Engineer: A tryptophan on one helix of OsmY, the osmotically-inducible protein from Terriglobia, stands out in the site facing this 67-residue minibinder.

The target is: MNMAETLRNDVEQELRWDPSVCAEKIGVSVNDGVVELDGHVGSLFQKWAAERAALRVVNVTSVASEIIVDLPLDDTRTDADIAYAATSHLTWNTQVPDSIKVKVSEAWVTLTGTAEWNFQKDEAERIVRSLSGVTAVVNEIELKPKANALGVKIKIEDALKRDAQIDASNITVETSGAAVTLRGRVHSWRERNDAEHAAFGAPGVASVANLLTVTF

The starting binder, our first reference, is: SVEALFKIMEELAKIFEILQKELHRAFRRVRKGDGEAKEISKELFKIKLTLLDIFFDLYEEVRRMMM

Structure prediction before any mutation:
Amino acid sequence: MNMAETLRNDVEQELRWDPSVCAEKIGVSVNDGVVELDGHVGSLFQKWAAERAALRVVNVTSVASEIIVDLPLDDTRTDADIAYAATSHLTWNTQVPDSIKVKVSEAWVTLTGTAEWNFQKDEAERIVRSLSGVTAVVNEIELKPKANALGVKIKIEDALKRDAQIDASNITVETSGAAVTLRGRVHSWRERNDAEHAAFGAPGVASVANLLTVTF
Amino acid sequence: SVEALFKIMEELAKIFEILQKELHRAFRRVRKGDGEAKEISKELFKIKLTLLDIFFDLYEEVRRMMM
Repeated sequence: MNMAETLRNDVEQELRWDPSVCAEKIGVSVNDGVVELDGHVGSLFQKWAAERAALRVVNVTSVASEIIVDLPLDDTRTDADIAYAATSHLTWNTQVPDSIKVKVSEAWVTLTGTAEWNFQKDEAERIVRSLSGVTAVVNEIELKPKANALGVKIKIEDALKRDAQIDASNITVETSGAAVTLRGRVHSWRERNDAEHAAFGAPGVASVANLLTVTF
Repeated sequence: SVEALFKIMEELAKIFEILQKELHRAFRRVRKGDGEAKEISKELFKIKLTLLDIFFDLYEEVRRMMM
């Protein structure tokens, strides 16, 4: 197993892990210690999110970004055009509830409504984030409370312990129904965000109150 | 304010374009074995990562303020 293969795998996993990144159209290669990203994304935001994710990986010191940003030809895609595209794609996706609503302002898309499961909320955001012309997505979809509080707590605690990039020794997980509260101390904003994402990964979690503090 | 945060993010976007051009030039020199360009590119990537972290922290703050 060589350093380049390990590095490529680590970058690919980080891209898949990062919810800001639409990894499916991004390729990763490593040449002479340089990580190369290529492929197509729908916005500069997505391009920068991928570059940041790659640069955060241990032992990555340089990234050659060849990602192509696919923008509308005339650069005139309006909020109305984005709203139509978002509504159309969400309507055709069988995993996204029909009750999800779209608002667009200055290429910022806001999603509202309710979903039964977190993967439905995530899928709606992924679809819209992939659309050309979208600058940002605000996901206000509410989850219905369904969780067994004890089972959820244990699953979150296990996920935090498995993550080598999170020091879980000072993190406390509290659950009440579908609501999760994270308290304690972490060593970076990355760890704080990673812990929140791990908590949202548990089935039936509707909300996460992230009360973790970052100590340097 | 949200408007102020958007303005800062716009200025960072302009800096990212400059860095991308400089890094692209540096990479061409590195592929030819230029050791000075290799050291310059390492410093530029450290700067780029710092600014990207700031940019996405601002994005998350705007997202929270607009919820």

Analyst: That is the target's Trp48, and both binder helices touch it. All structures and binding outcomes here are computed, not measured.

Engineer: Could Glu39Lys/Phe56Met give the binder a tighter hold on the target?

Analyst: No, a far looser hold is predicted, with no reliable bound arrangement. Binder Glu39 has no steady contact, but Phe56, also on the second helix, lies against target Phe45, Trp48, Ala49 and Arg52. Flexible methionine may fill that space less well than a flat ring, though neither edit is isolated.

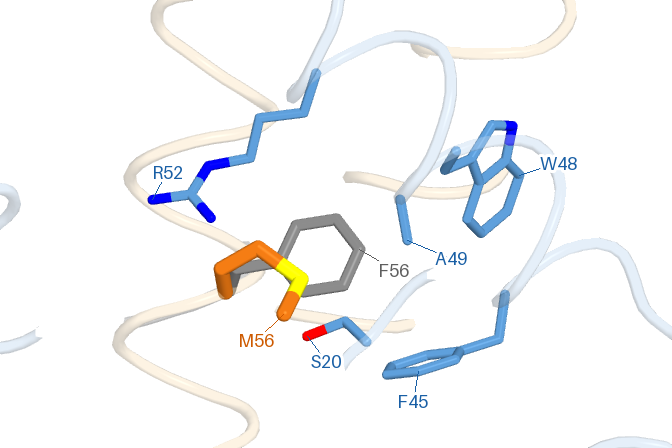
Phe56Met is overlaid on the reference pose near target Phe45, Trp48 and Arg52, with the old side chain gray, the new one orange and target residues blue. Each close-up shows one of several predicted models, with close polar atoms joined by dashes; the discussion ignores those that don't recur across predictions.

Engineer: So if I introduce Leu52Lys/Asp53Pro, does binding go down?

Analyst: Yes, predicted binding drops steeply, and the binder's placement becomes uncertain. In the reference, Leu52 rests on target Trp48 and Arg52, while binder Asp53 forms a salt bridge with that arginine. Lysine would bring a like charge near it, and proline removes the acid and probably distorts the second helix.

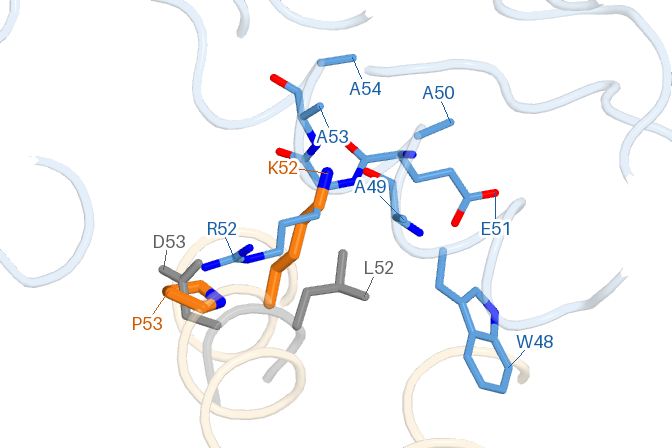
Leu52Lys/Asp53Pro is overlaid on the reference pose beside target Trp48, Glu51 and Arg52.

Engineer: Tell me if Phe6Ile/Phe45Arg/Lys48Ala compromises binding.

Analyst: Yes, modelled binding is compromised, and no convincing complex emerges. Binder Phe6 normally touches target Trp108, and binder Phe45 covers target Leu55, Ser62 and Val63. Alanine also cannot keep the salt bridge from binder Lys48 to target Glu51. Any of the three edits could contribute.

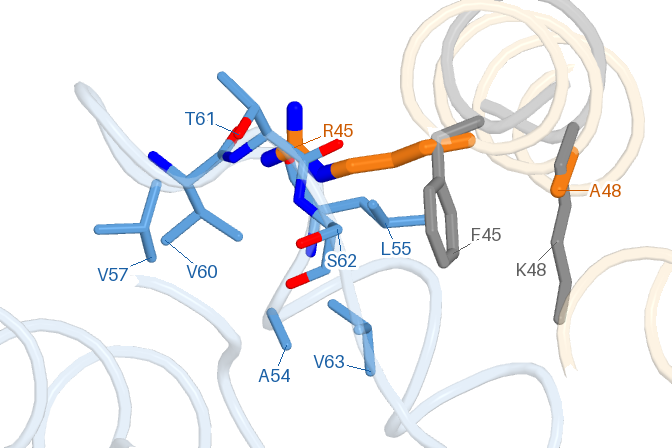
Phe45Arg/Lys48Ala is overlaid on the reference pose near target Leu55, Ser62 and Val63.

Engineer: Does Gln20Glu/Phe56Glu help or hurt?

Analyst: It hurts badly in the prediction, leaving no dependable pose. Gln20, on the binder's first helix, hydrogen-bonds to target Lys47, which could plausibly accept an acid instead. The likelier trouble is burying a charge where binder Phe56 meets the target's aromatic rings.

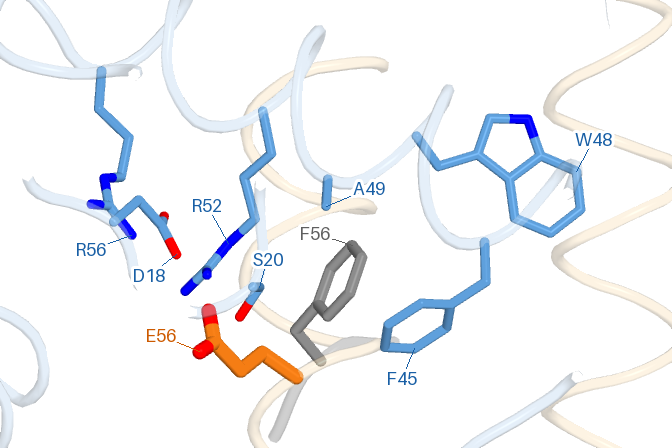
Phe56Glu is overlaid on the reference pose among target Phe45, Trp48 and Arg52.

Engineer: With Lys48Ile/Met66His, is binding to the target tightened or loosened?

Analyst: Greatly loosened, by the look of the model, which cannot settle on a placement. Isoleucine removes the binder's charge opposite target Glu51. Near the end of the second helix, a more polar histidine replaces the methionine lying on target Trp108. Either loss might matter.

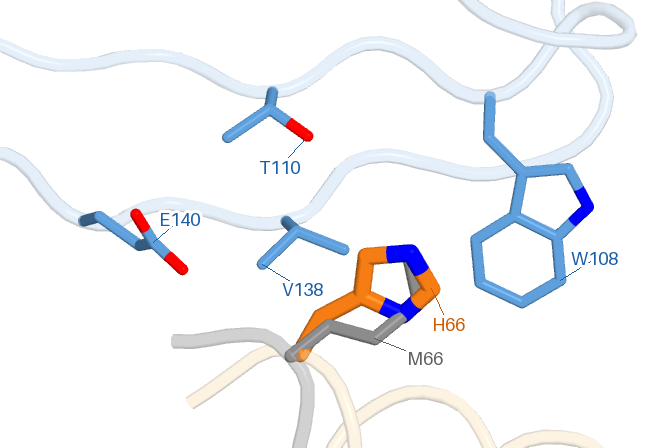
Met66His is shown with target Trp108, Val138 and Glu140.

Engineer: Hypothetically, would Lys48Phe/Phe56Val/Val62Trp make this binder worse at binding the target or better?

Analyst: Far worse, as predicted, with no trustworthy complex to inspect. The mutant gives up the salt bridge to target Glu51, shrinks the side chain at binder position 56, and adds bulk where Val62 already meets target Trp108. A gap in one place and crowding in another are plausible.

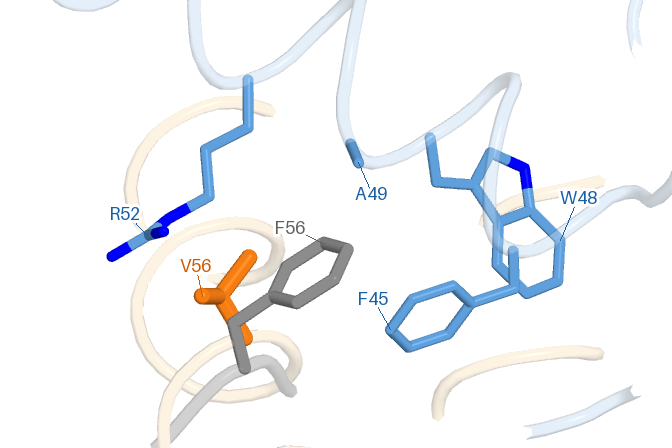
Phe56Val is overlaid on the reference pose by target Phe45, Trp48, Ala49 and Arg52.

Engineer: Could Phe45Ser give the binder a tighter hold?

Analyst: Yes, a far tighter predicted hold, and this mutant becomes the reference. On the second helix, serine keeps the ring's contact with target Ser62 but gives up Leu55 and Val63. Binder Lys42 now reaches target Thr61 and binder Leu52 reaches target Glu51, while binder Met67 leaves target Glu140. The bulky ring may have kept the helix from settling against the target's strand.

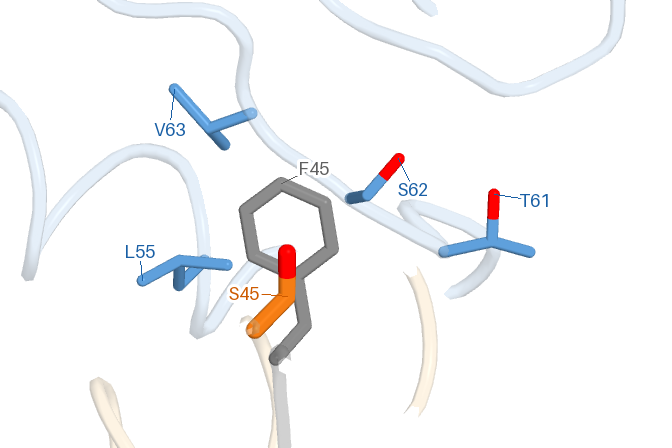
Phe45Ser is shown with target Leu55, Thr61, Ser62 and Val63.

Engineer: So if I add Phe16Trp, does binding go down?

Analyst: Yes, computed binding drops sharply, and the pose becomes unreliable. Phe16, on the binder's first helix, sits against target Trp48. The larger double ring probably lacks room there.

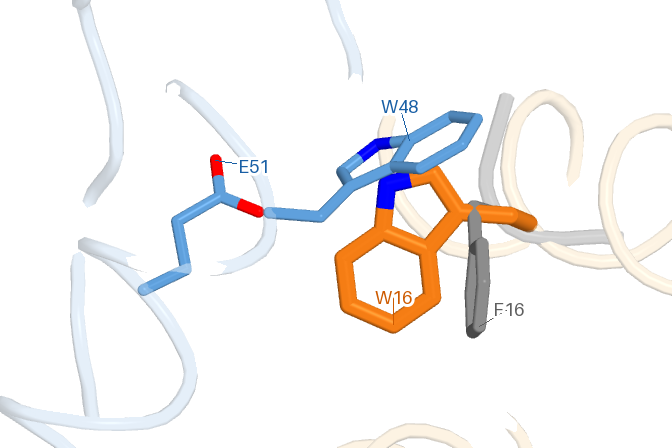
Phe16Trp is overlaid on the reference pose next to target Trp48 and Glu51.

Engineer: Tell me if Glu10Arg/Phe55Tyr compromises binding.

Analyst: It doesn't; it strengthens predicted binding, and both edits enter the reference. Binder Glu10, on the first helix, has no steady partner, whereas arginine forms a salt bridge with target Glu106. Binder Tyr55 retains the old ring's contact with target Trp48 but not target Phe45. Binder Phe6 and Arg63 also gain contacts with target Glu106 and Trp108, respectively. The charge pairing may help, but the credit cannot be divided.

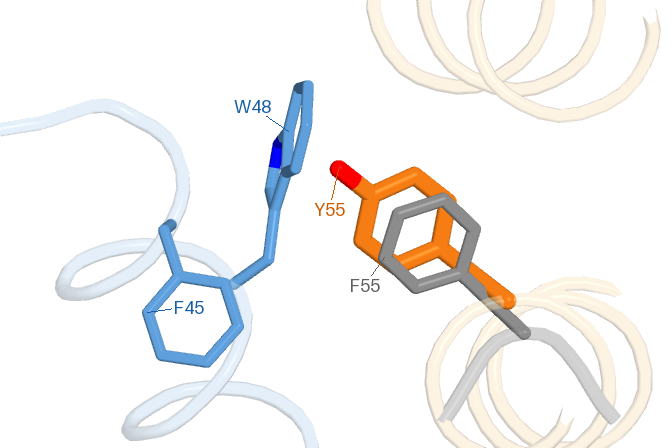
Phe55Tyr is shown beside target Phe45 and Trp48.

Engineer: Does Phe27Asn/Arg31Lys/Ser41Leu help or hurt?

Analyst: It helps in the model, and all three edits carry forward. Binder Phe27 spans target Val34, Ser62, Val63 and Ala64; asparagine keeps Ala64 and hydrogen-bonds to target Glu36. Binder Lys31 preserves arginine's salt bridge to that glutamate. Where binder Ser41 only grazes target Ser62, leucine rests on both Ser62 and Val34, perhaps replacing the lost ring's nonpolar cover. Hydrogen bonds also appear from binder His24 to target Glu66 and from binder Ser45 to the backbone of target Val63.

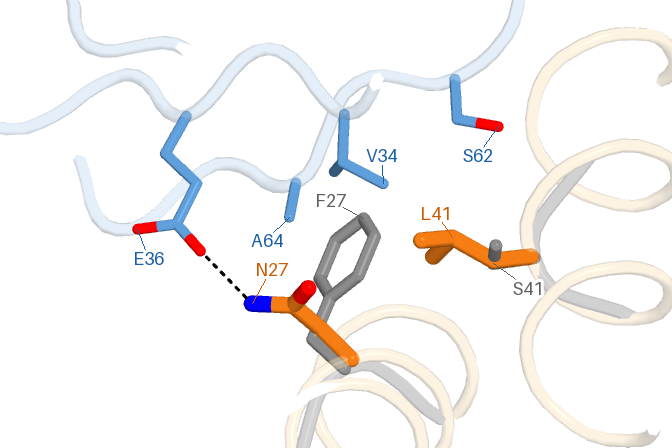
Phe27Asn/Ser41Leu is shown near target Val34, Glu36, Ser62 and Ala64, with the old binder overlaid on the new pose.

Engineer: With Phe6Leu/Asn27Asp/Tyr55Leu, is binding tightened or loosened?

Analyst: Much loosened, going by the prediction, with no credible docking. The leucines remove binder rings from target Trp108 and Trp48. Aspartate puts a negative charge where asparagine hydrogen-bonds to target Glu36, so repulsion may compound poorer packing.

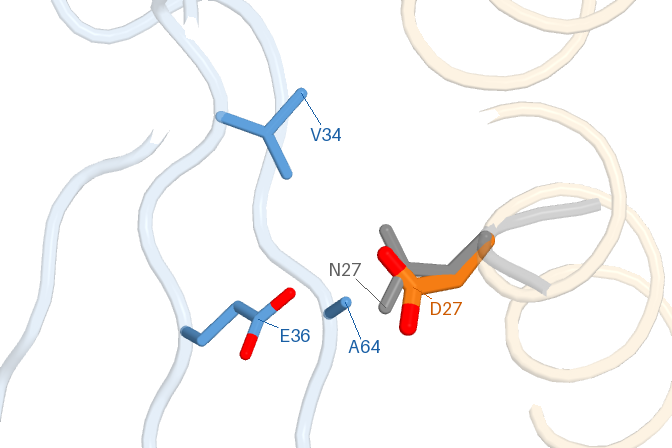
Asn27Asp is overlaid on the reference pose near target Val34, Glu36 and Ala64.

Engineer: Hypothetically, would Leu23Arg make binding worse or better?

Analyst: Far worse, as modelled. Leu23, on the binder's first helix, just brushes target Val63. Arginine hydrogen-bonds to that residue's backbone, but binder Gln20 loses its bond to target Lys47. Fitting in a long, charged side chain seems to cost more than the new bond returns.

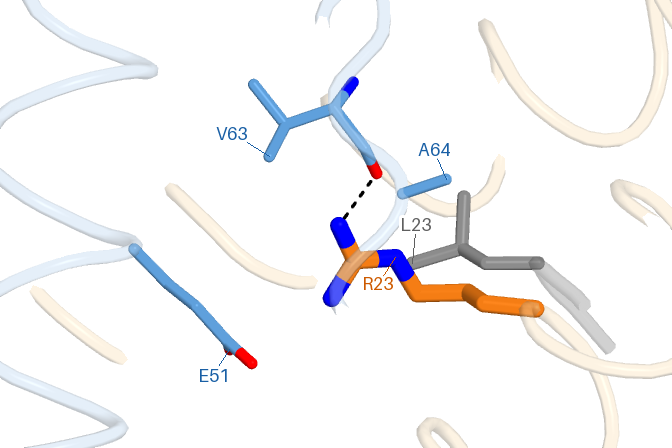
Leu23Arg is shown with target Glu51, Val63 and Ala64.

Engineer: Could Gln20Asp/Leu23Ile/Met67Gln give a tighter hold?

Analyst: No, the expected hold stays similar, so the reference stands. Binder position 20 trades hydrogen bonds to target Lys47 and the Ser65 backbone for a salt bridge with Lys47, possibly offset by the like charge of nearby target Glu51. Binder Ile23 meets target Ala64, and the binder's last residue only skims target Val138 and Glu140 either way.

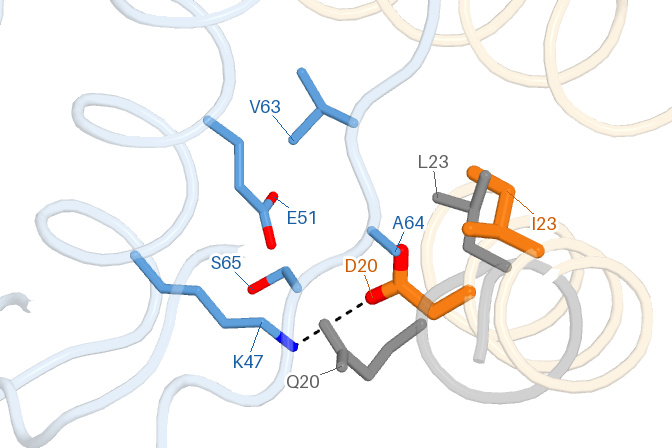
Gln20Asp/Leu23Ile is shown with target Lys47, Glu51, Ala64 and Ser65.

Engineer: So if I introduce Phe6Lys, does binding go down?

Analyst: No, predicted binding holds about steady, and the edit is not kept. Lysine lies against target Trp108 as phenylalanine does, suggesting that its long carbon chain can stand in for the ring.

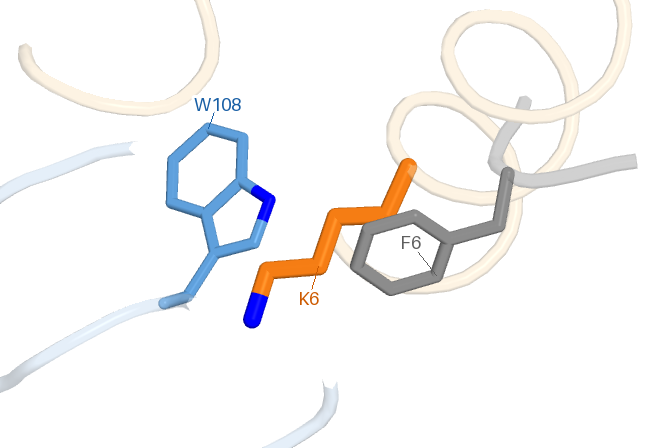
Phe6Lys is shown beside target Trp108.

Engineer: Tell me if Leu5Lys compromises binding.

Analyst: No, computed binding is essentially intact, and the reference is unchanged. Neither side chain at this early first-helix position makes a lasting target contact, which probably explains it.

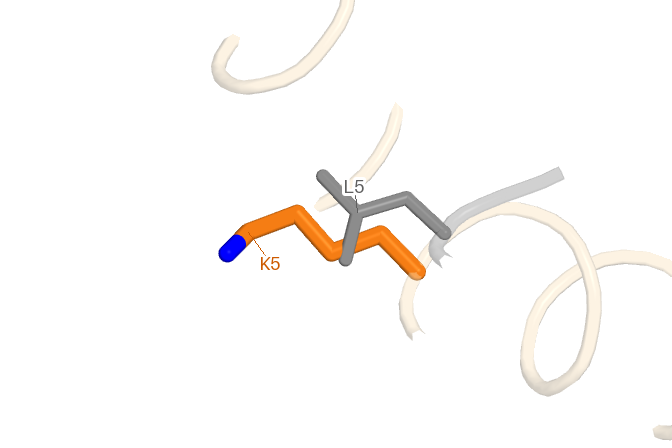
Leu5Lys is shown with no target residue close enough to draw.

Engineer: Does Ala13Ile help or hurt?

Analyst: It hurts predicted binding. This first-helix position touches target Trp48 with either side chain, but binder Met66 loses contact with target Trp108. The branched isoleucine may nudge the binder out of its seat.

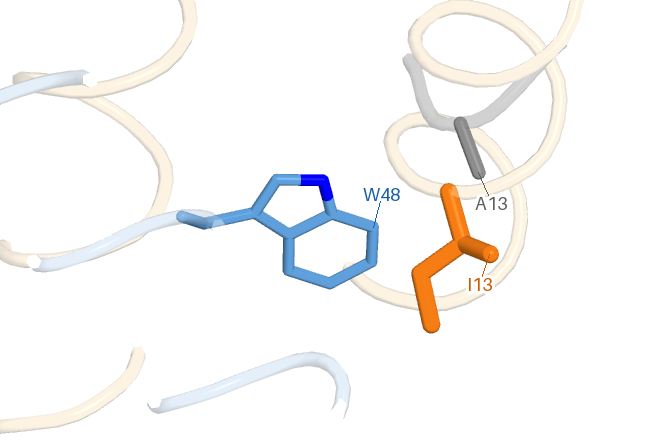
Ala13Ile is shown against target Trp48.

Engineer: With Leu52Met/Tyr55Leu, is binding tightened or loosened?

Analyst: Loosened a great deal in the model, with no well-defined pose. Binder Leu52 fits against target Trp48, Glu51 and Arg52, and binder Tyr55 also meets Trp48. Both mutants containing Tyr55Leu fare badly, hinting that the ring matters, though neither isolates it.

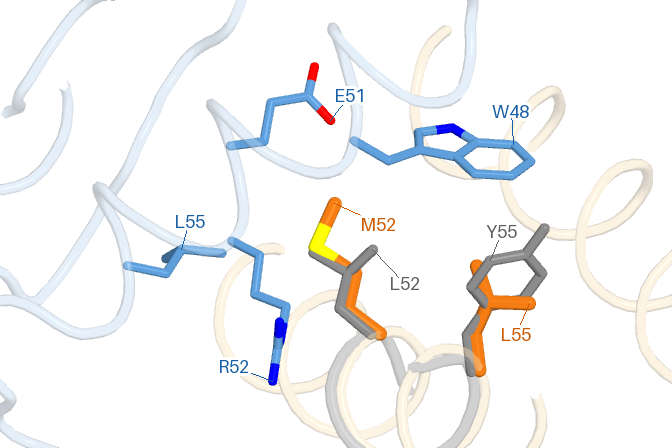
Leu52Met/Tyr55Leu is overlaid on the reference pose near target Trp48, Glu51 and Arg52.

Engineer: Which design comes out best overall?

Analyst: The one carrying Glu10Arg/Phe27Asn/Arg31Lys/Ser41Leu/Phe45Ser/Phe55Tyr. It is predicted to bind far better than the start, with a confidently modelled interface, although the Arg10 salt bridge is not among its steady contacts.

Its sequence is: SVEALFKIMRELAKIFEILQKELHRANRRVKKGDGEAKEILKELSKIKLTLLDIYFDLYEEVRRMMM

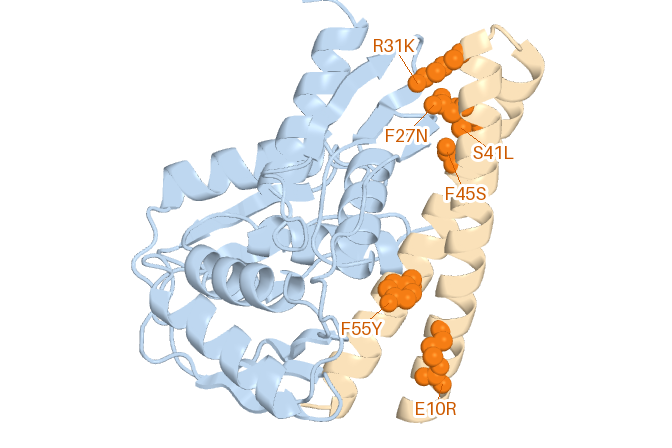
The final complex has the target in pale blue, the binder in pale orange and the side chains that differ from the start as orange spheres.

Engineer: What does this target want from a binder?

Analyst: The predictions favor a snug, largely nonpolar surround for target Trp48: the binder's small Ala13, Phe16, Leu52 and aromatic rings at 55 and 56. Along the target's strands they favor a small serine at binder position 45 and, as a group, Asn27, Lys31 and Leu41, with the polar pair facing target Glu36 and the leucine on target Val34. The favored design also keeps binder Lys48 opposite target Glu51, Asp53 opposite target Arg52 and Arg56, and a polar partner at 20 for target Lys47. Binder Val62 and Met66 cover target Trp108, where position 6 can be phenylalanine or lysine.

On the binder, the predictions argue against extra bulk at 13 or 16, phenylalanine at 45 and arginine at 23. Less certainly, because those edits come in combinations, they disfavor losing the rings at 55 and 56, removing the charge at 48, or placing an acid at 27 or proline at 53.